# Redesigning a Minibinder Against a UBC Core Domain

Target: UBC core domain-containing protein from *Oikopleura dioica*.

Target sequence: MDVAGKRLQKEIQQLKKKPLDLIWAEPDPKNIKEWHYCFEGPKDTPYEGGFYHGLLKFPAEYPFKPPAIFMYTPNGRYKQNERICTSFSDFHPESWQSTQTISTVLVGLLSFMTEECPNAIGGMQMTKMERKKMAKESGAFNKRNSQFCKLFPYLLERM

Starting binder, a 94-residue minibinder: SSSSSSDEEIIDAARRIMKYMMKAHPDDVTEKEAEKVMKQFKKLQKSGSSEEIDKQIKKNKKKAKKASSKQRLLLRILVILLRMLRWLQKRDKQ

A model of the two together, with the target as the first chain:
């Protein structure tokens, strides 16, 4: 098992031991370097009540190089099915630090999602009303994805 | 008191976000302004209770609504960093 695989195995155990609030992450059982994540929209945001499914693709050089980050669920903030360019993604490898973990990447991504700052590459400018509508529809969207249902069966009853 | 490993993780993540914002908005997020925001963040990370941090998030969000575009950006960066801190603190309380 390579360095990336060994590190990701440690992070699986860390996430089981200390789970994040509002965030779930599951590796693809056939490829530990592909992780699916799901955000629950925080209270008092346009995303409240929504569930947002995305993907992390870890390079062989992880944790010395950052993952690529994708969002699948329509959300009005991050563009779907395109690499998200943030400080936690592979667009800025020179600023990446090996002390970063899946937890800090996902927490940062959720925090950046919920705040109305000017664009990261891969962002969009939808209104709060449109984002609230997408939040209401997000559960149905995720349930049509068979991989989401297989990886996050424990979330299905909540959406 | 803070443990060195967890504190380094949070501070490094905040520094990385700040470097990104400085590159994306060089005229608004200068080195001087970034230092001010990081100083505020580090003070709350070191000594802020969860209630104080939540209060500062609300306060800075309200300020951002009325601020100039430059000040609004800096206040929103601080909110991003403080929310990240709160979520990691909640994880560590488990």

The complexes and the changes in binding described here were all computed; none was measured at the bench.

## Lys61→Arg

The first step changed one residue on the binder's helix 3. Lys61 sat near the target's Glu115 but made only slight contact with it.

Flagging Lys61→Arg: probably tighter than the starting design. The change was kept, and this version became the current lead.

In the new model, Arg61 formed a salt bridge with Glu115. Both side chains are positively charged, so charge alone doesn't separate them. Arginine's larger charged group may simply have engaged the acid more fully. Nearby, the binder's Met21 also came to rest on the target's Ile121, and Arg76 on Cys117.

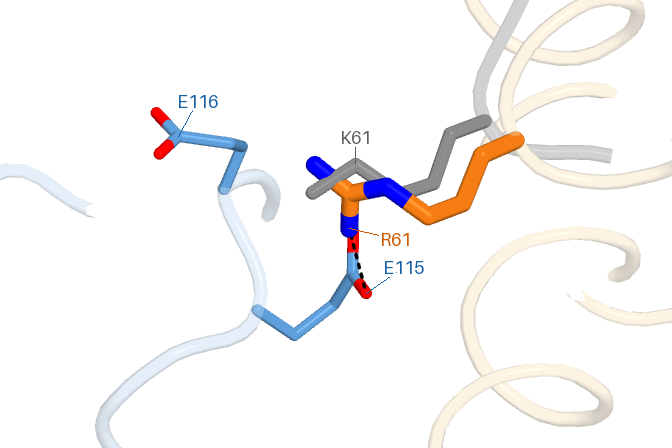
Close-up of Lys61→Arg beside the target's Glu115 and Glu116, with the old side chain in gray, the new one in orange and the target's residues in blue. Only one of the repeated predictions is pictured each time, with dashes for its possible hydrogen bonds; the description keeps to bonds found in a majority of the models.

## Arg91→Leu

Arg91 lies near the end of the binder's helix 4. In the current lead it lay against Lys18 and Leu20, in a loop of the target. This step replaced it with leucine, removing the charge and leaving a shorter, greasy side chain.

Following Arg91→Leu, the target was predicted to be bound much worse than by the current lead, which stayed as it was.

The model could not place Leu91 reliably, so its contacts can't be read. Loss of the positive charge is one possible reason, though the old contacts with Lys18 and Leu20 don't show why a charge would matter there.

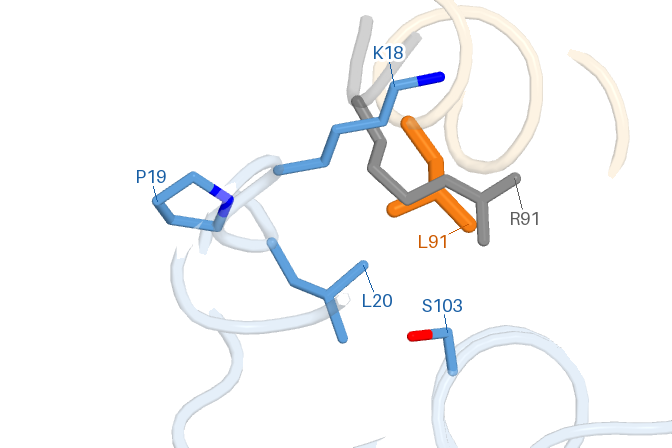
Close-up of Arg91→Leu near the target's Lys18, Pro19, Leu20 and Ser103.

## Tyr20→Phe/Arg83→Gln

Two changes came together. Tyr20, on helix 1, hydrogen-bonded to the target's backbone at Cys85 and Ile121 and packed against Thr86, Ser87 and Ile121. Arg83, on helix 4, hydrogen-bonded to Thr114. Phenylalanine keeps tyrosine's ring without its hydroxyl; glutamine is shorter than arginine and uncharged.

The modeled complex suggested that Tyr20→Phe/Arg83→Gln, versus the current lead, tightened binding to the target by a wide margin. Both changes were carried forward.

Phe20 packed on Thr86, Ser87 and His92, while Gln83 only grazed Ser111. Hydrogen bonds were lost at both positions, so the contacts don't explain the gain, and neither change can be credited alone.

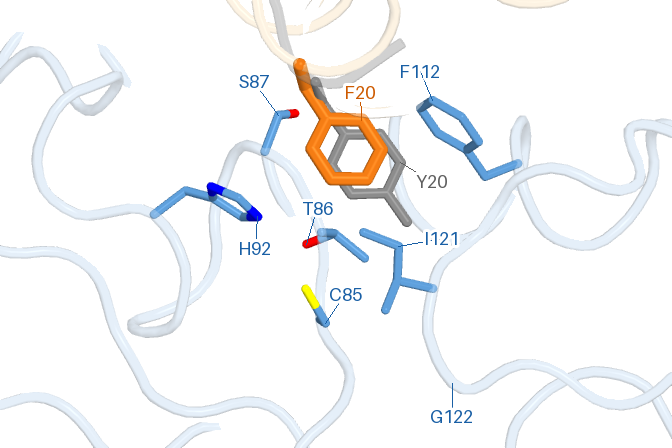
Close-up of Tyr20→Phe among target residues including Cys85, Thr86, Ser87, His92 and Ile121.

## Gln94→Leu

Gln94 is the binder's last residue, in a loop beyond helix 4. Its side chain hydrogen-bonded to the backbone of the target's Pro19 and packed against that same residue. Leucine is of similar size but can't form such a bond through its side chain.

Affinity class for Gln94→Leu: compromised, by prediction. The current lead was retained.

Leu94 kept no steady contact with the target. The likely reason is the lost polar side chain, which had given the chain's end a hold on the loop at Pro19.

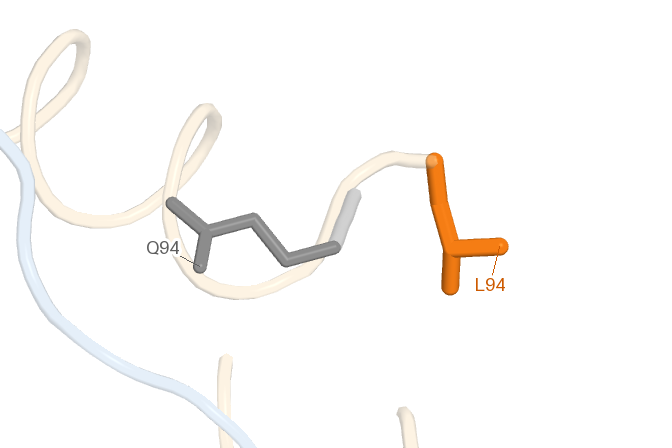
Close-up of Gln94→Leu, with the old binder laid onto the new pose; no target residue is near enough to be drawn.

## His25→Ser

His25 sits in the loop after the binder's helix 1 and packed against Asn119 at the start of a target helix. Serine is much smaller and has no ring.

Under His25→Ser, the interface with the target was expected to become much weaker. The change was dropped.

No trustworthy placement emerged for Ser25. A plausible inference is that serine was too small to replace histidine's packing on Asn119, but the model doesn't show what took its place.

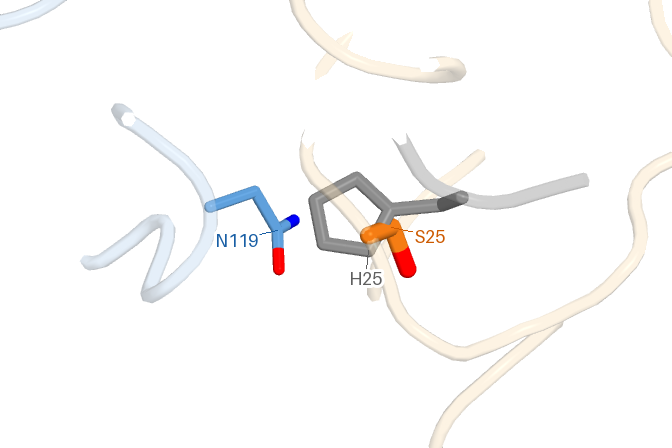
Close-up of His25→Ser near the target's Asn119, with the variant laid onto the earlier design's pose.

## Leu88→Glu/Arg91→Gln

Both changes fell on helix 4. Leu88 packed against Val107, on a target helix, and Arg91 lay against Lys18 and Leu20. The first change put an acid where there had been a greasy side chain; the second swapped a charged side chain for a neutral polar one.

With Leu88→Glu/Arg91→Gln, the binder likely ranked far below the current lead, which was kept.

Neither new side chain was placed reliably. A charged glutamate would be a poor partner for greasy Val107, which may have contributed, but the pair doesn't reveal how much each change cost.

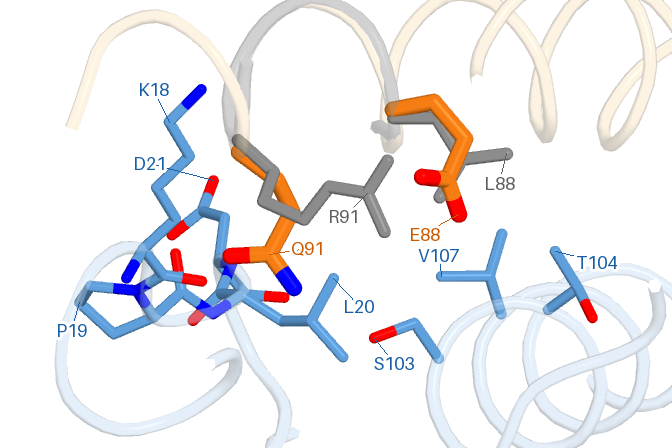
Close-up of Leu88→Glu and Arg91→Gln near the target's Lys18, Leu20 and Val107, with the variant laid onto the earlier design's pose.

## Lys23→His/Trp87→Ile

Lys23, on helix 1, formed a salt bridge with the target's Glu94. Trp87, on helix 4, packed broadly across Leu22, Pro42, Val107, Leu110 and Ser111. Histidine is shorter and mostly uncharged at neutral pH; isoleucine is greasy but much smaller than tryptophan.

Flagging Lys23→His/Trp87→Ile: probably much looser than the current lead. Neither change was kept.

His23 came only marginally near His92, and Ile87 retained just Val107. Gln83 gained hydrogen bonds to Ser111 and Thr114, yet the prediction still fell. The lost salt bridge and the lost aromatic surface are both likely contributors, and can't be separated here.

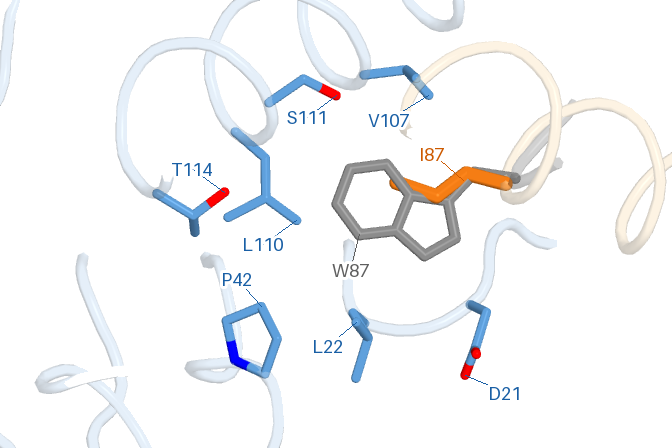
Close-up of Trp87→Ile near the target's Leu22, Pro42, Val107, Leu110 and Ser111.

## Ile17→Val/Val79→Leu

Ile17, on helix 1, packed against two target aromatics, Phe88 and Phe112. Val79, on helix 4, packed on Glu115. The step made the first side chain slightly smaller and the second slightly larger, both staying greasy.

Following Ile17→Val/Val79→Leu, the target was predicted to be bound much worse than by the current lead, which stood.

Neither new residue had a dependable placement. The loss may reflect sensitivity to side-chain size at one or both positions, but the paired changes leave that open.

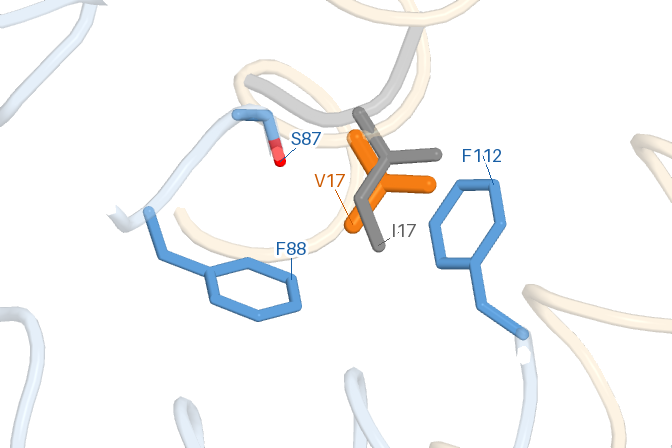
Close-up of Ile17→Val near the target's Ser87, Phe88 and Phe112, with the variant laid onto the earlier design's pose.

## Gln83→Met/Arg91→Gln

Gln83 only grazed Ser111, while Arg91 again lay on Lys18 and Leu20. Methionine brought a greasy side chain to position 83; glutamine removed the charge at 91.

The modeled complex suggested that Gln83→Met/Arg91→Gln, versus the current lead, loosened binding to the target greatly. Both changes were discarded.

On paper the contacts looked richer. Met83 packed on Ser111, and Gln91 kept Lys18 and Leu20 while adding hydrogen bonds to Lys18's backbone and to Ser103. The binder's Ile80 did lose a backbone hydrogen bond to Ser111. Overall, the contacts don't account for so large a drop.

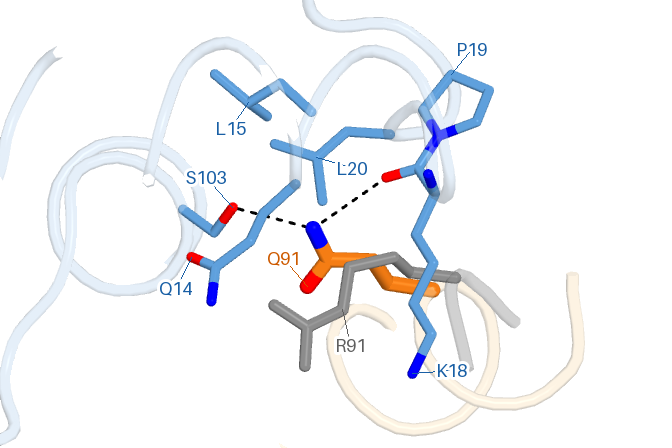
Close-up of Arg91→Gln near the target's Lys18, Pro19, Leu20 and Ser103.

## Ile17→Thr/Arg91→Glu

Ile17 packed on Phe88 and Phe112; Arg91 packed on Lys18 and Leu20. Threonine is smaller and more polar than isoleucine, and glutamate reverses arginine's charge.

Affinity class for Ile17→Thr/Arg91→Glu: severely compromised, by prediction. The current lead was unchanged.

Thr17 kept Phe112 but lost Phe88, and Glu91 held no steady contact. Gln94 also let go of Pro19. Less greasy surface facing the phenylalanines is a likely part of the cost, though the change at 91 came with it.

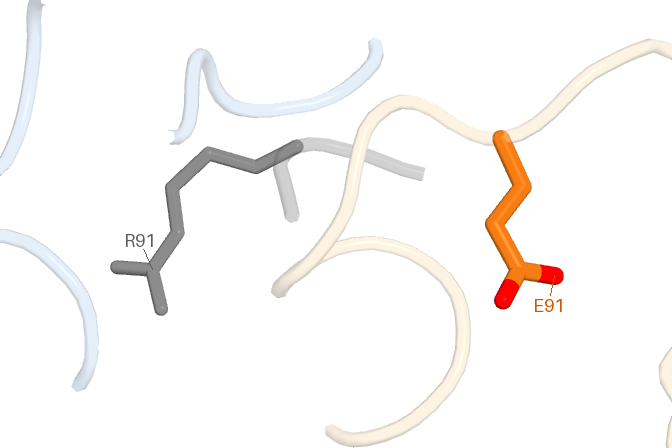
Close-up of Arg91→Glu, with the old binder laid onto the new pose; no target residue is near enough to be drawn.

## Glu9→Ala/Phe20→Tyr

Glu9, on helix 1, hydrogen-bonded to Thr101 and packed on Thr104. Phe20 packed on Thr86, Ser87 and His92. This step cut Glu9 back to alanine and restored tyrosine's hydroxyl at position 20.

Under Glu9→Ala/Phe20→Tyr, the interface with the target was expected to become weaker. Neither change was adopted.

Ala9 only skimmed Thr99 and Thr104. Tyr20 hydrogen-bonded to Ala120's backbone but gave up Phe20's packing. Alanine's inability to replace Glu9's hydrogen bond probably hurt; the share owed to tyrosine is unknown.

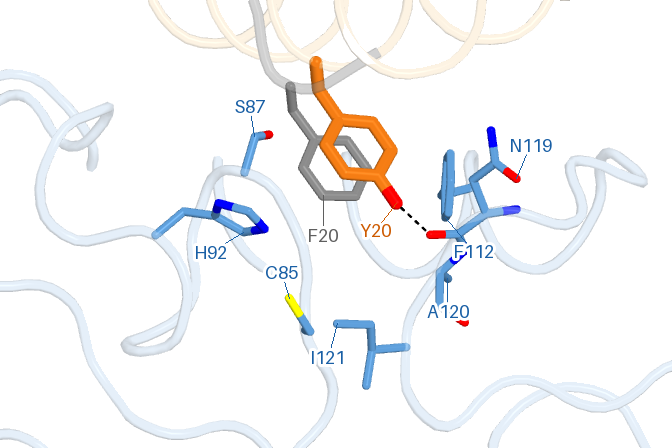
Close-up of Phe20→Tyr near target residues including Ser87, His92 and Ala120.

## Asp12→Glu/Arg91→His

Asp12, on helix 1, hydrogen-bonded to Thr99, and Arg91 lay on Lys18 and Leu20. Glutamate keeps aspartate's charge on a longer side chain. Histidine replaces arginine with a shorter, mostly neutral ring.

With Asp12→Glu/Arg91→His, the binder likely ranked far below the current lead, which was retained.

Glu12 came close to Gln97, Thr99 and Gln100 without a firm contact. His91 packed on Lys18, Pro19 and Leu20 and hydrogen-bonded to the backbone there, while Gln94 lost Pro19. The extra length at position 12 may have cost the bond to Thr99, but the pair doesn't isolate that effect.

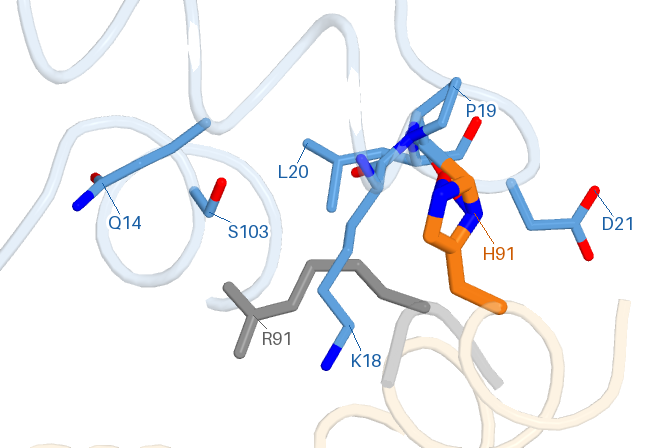
Close-up of Arg91→His near the target's Lys18, Pro19, Leu20 and Asp21.

## Lys23→Ser/Arg91→Tyr

Lys23 held its salt bridge with the target's Glu94, and Arg91 its packing on Lys18 and Leu20. Serine is short and neutral; tyrosine is a bulky, neutral aromatic.

Flagging Lys23→Ser/Arg91→Tyr: probably much looser than the current lead. Both changes were set aside.

Neither replacement could be placed with confidence. Serine can't form a salt bridge with Glu94, so a lost charge pair is a reasonable partial explanation.

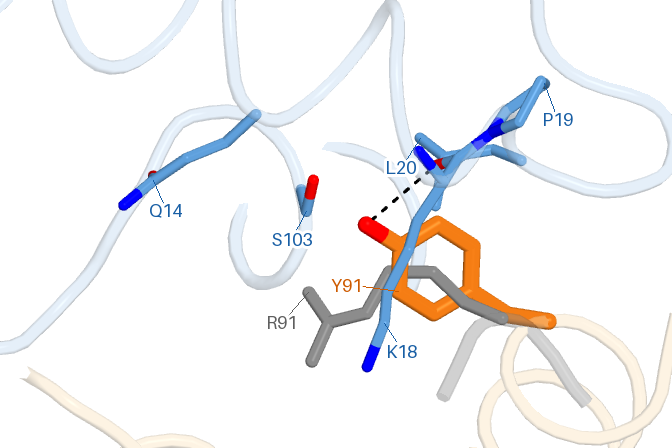
Close-up of Arg91→Tyr near the target's Lys18, Pro19, Leu20 and Ser103.

## Ile17→Val/Arg76→Gln

Ile17 packed on Phe88 and Phe112. Arg76, on helix 4, formed a salt bridge with Glu115, hydrogen-bonded to Glu116's backbone and packed on Glu116 and Cys117. Glutamine is polar but uncharged.

Following Ile17→Val/Arg76→Gln, the target was predicted to be bound much worse than by the current lead, which remained in place.

Val17 kept only Phe88, and Gln76 made only loose contact around Glu115. Losing a positive charge beside two acids likely mattered, alongside any cost at position 17.

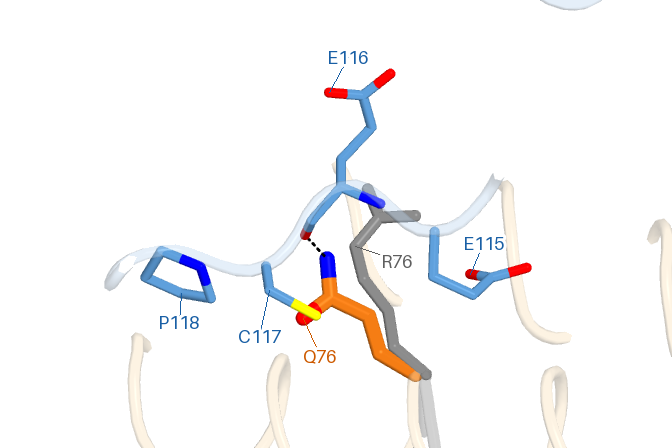
Close-up of Arg76→Gln near the target's Glu115, Glu116, Cys117 and Pro118.

## Phe20→Trp/Arg61→Glu

Phe20 packed on Thr86, Ser87 and His92, while Arg61 held its salt bridge with Glu115. The step enlarged the aromatic and reversed the charge at position 61.

The modeled complex suggested that Phe20→Trp/Arg61→Glu, versus the current lead, loosened binding to the target greatly. Neither change was kept.

No reliable placement came out for either residue. An acid facing Glu115 would be expected to repel it, a likely contributor, but tryptophan's effect remains unresolved.

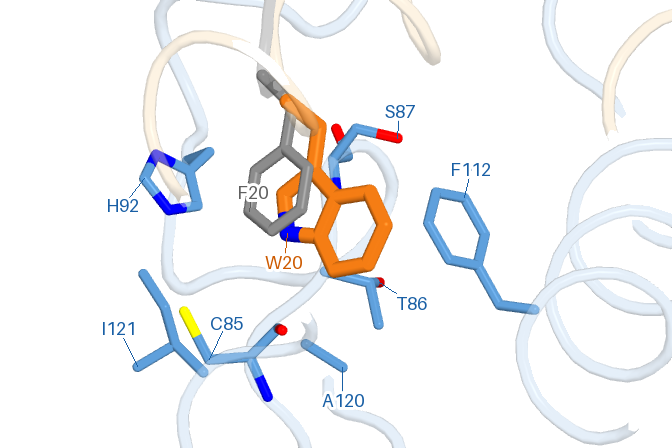
Close-up of Phe20→Trp near target residues including Thr86, Ser87, His92 and Ala120, with the variant laid onto the earlier design's pose.

## Ser5→Glu/Ala24→Lys

Both positions are on helix 1, and neither had a steady contact with the target. The step introduced an acid at 5 and a long, positively charged side chain at 24.

Affinity class for Ser5→Glu/Ala24→Lys: improved, by prediction. Both changes were carried into a new current lead.

Lys24 now packed on Ala120, while Glu5 still made no steady contact. Lysine's added length may have helped by reaching the target, though Glu5's contribution wasn't tested separately.

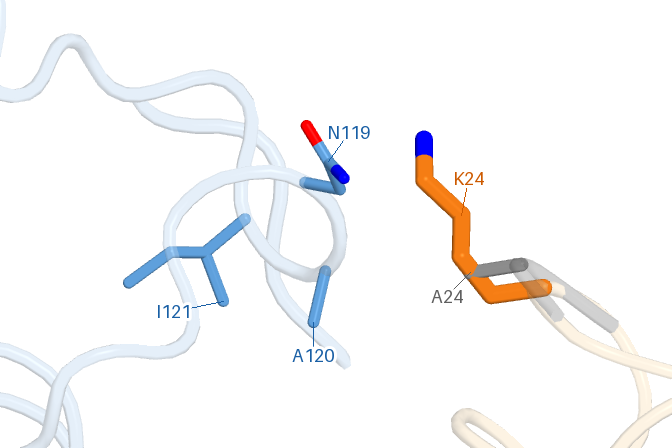
Close-up of Ala24→Lys near the target's Asn119, Ala120 and Ile121.

## Ile17→Leu/Leu88→Glu

Ile17 packed on Phe88 and Phe112, and Leu88 on Val107. Leucine matches isoleucine in size but branches differently; glutamate put a charge at position 88.

Under Ile17→Leu/Leu88→Glu, the interface with the target was expected to become much weaker. The current lead was kept.

Leu17 lost Phe88, and Glu88 only brushed Val107. Arg91 gained hydrogen bonds to Ser103 and Lys18's backbone, but Glu9 lost its bond to Thr101. A charge against greasy Val107 is a likely part of the cost, inseparable from the change at 17.

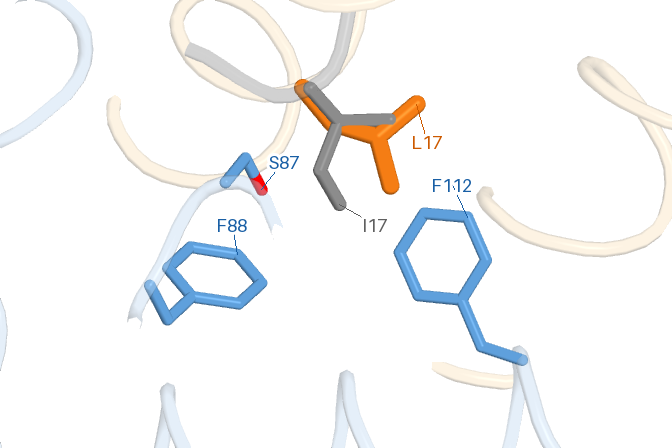
Close-up of Ile17→Leu near the target's Ser87, Phe88 and Phe112.

## The best design

The overall best carried Lys61→Arg, Tyr20→Phe, Arg83→Gln, Ser5→Glu and Ala24→Lys, and was predicted to bind far better than the starting design.

Best binder sequence: SSSSESDEEIIDAARRIMKFMMKKHPDDVTEKEAEKVMKQFKKLQKSGSSEEIDKQIKKNRKKAKKASSKQRLLLRILVILLQMLRWLQKRDKQ

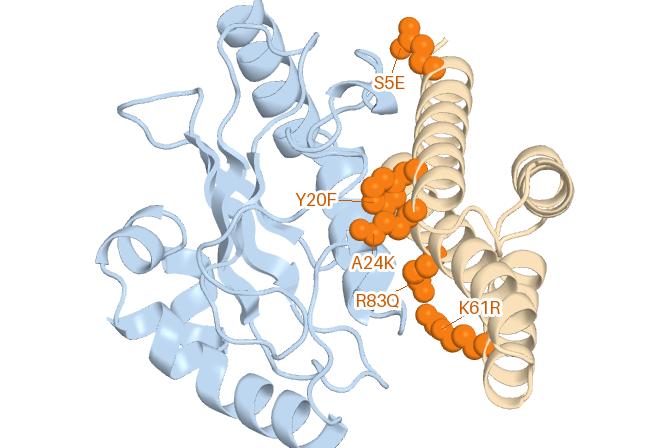
The whole final complex, with the target in pale blue, the binder in pale orange and the side chains that differ from the start as orange spheres.

## What this target wants from a binder

The predictions favor positive charge near the target's acids. Arg61 beside Glu115 has the clearest support, since Lys61→Arg was tried alone. Keeping Arg76 near Glu115 and Lys23 near Glu94 is also sensible, though their replacements were tested only in pairs.

They also favor a greasy core. Ile17 faces Phe88 and Phe112, and valine, threonine and leucine all accompanied large losses there, always with a second change. Trp87 spans Leu22, Pro42 and the Val107 helix, while Leu88 meets Val107. Avoid shrinking the tryptophan or placing an acid at 88, with the same caution about paired evidence.

At position 20, phenylalanine is the favored aromatic, but its gain arrived with Gln83, and its tyrosine and tryptophan replacements were also paired.

Arg91 deserves particular care. Leucine alone was costly, and glutamine, glutamate, histidine and tyrosine all appeared in losing pairs. Some kept or added contacts, so a fuller contact list is no guarantee of a better prediction.

At the edges, keep His25 against Asn119 and Gln94 at Pro19's backbone; each was tested alone. Glu9 and Asp12 look worth preserving for their bonds to Thr101 and Thr99, and Lys24 for its reach to Ala120, though none of these three was isolated.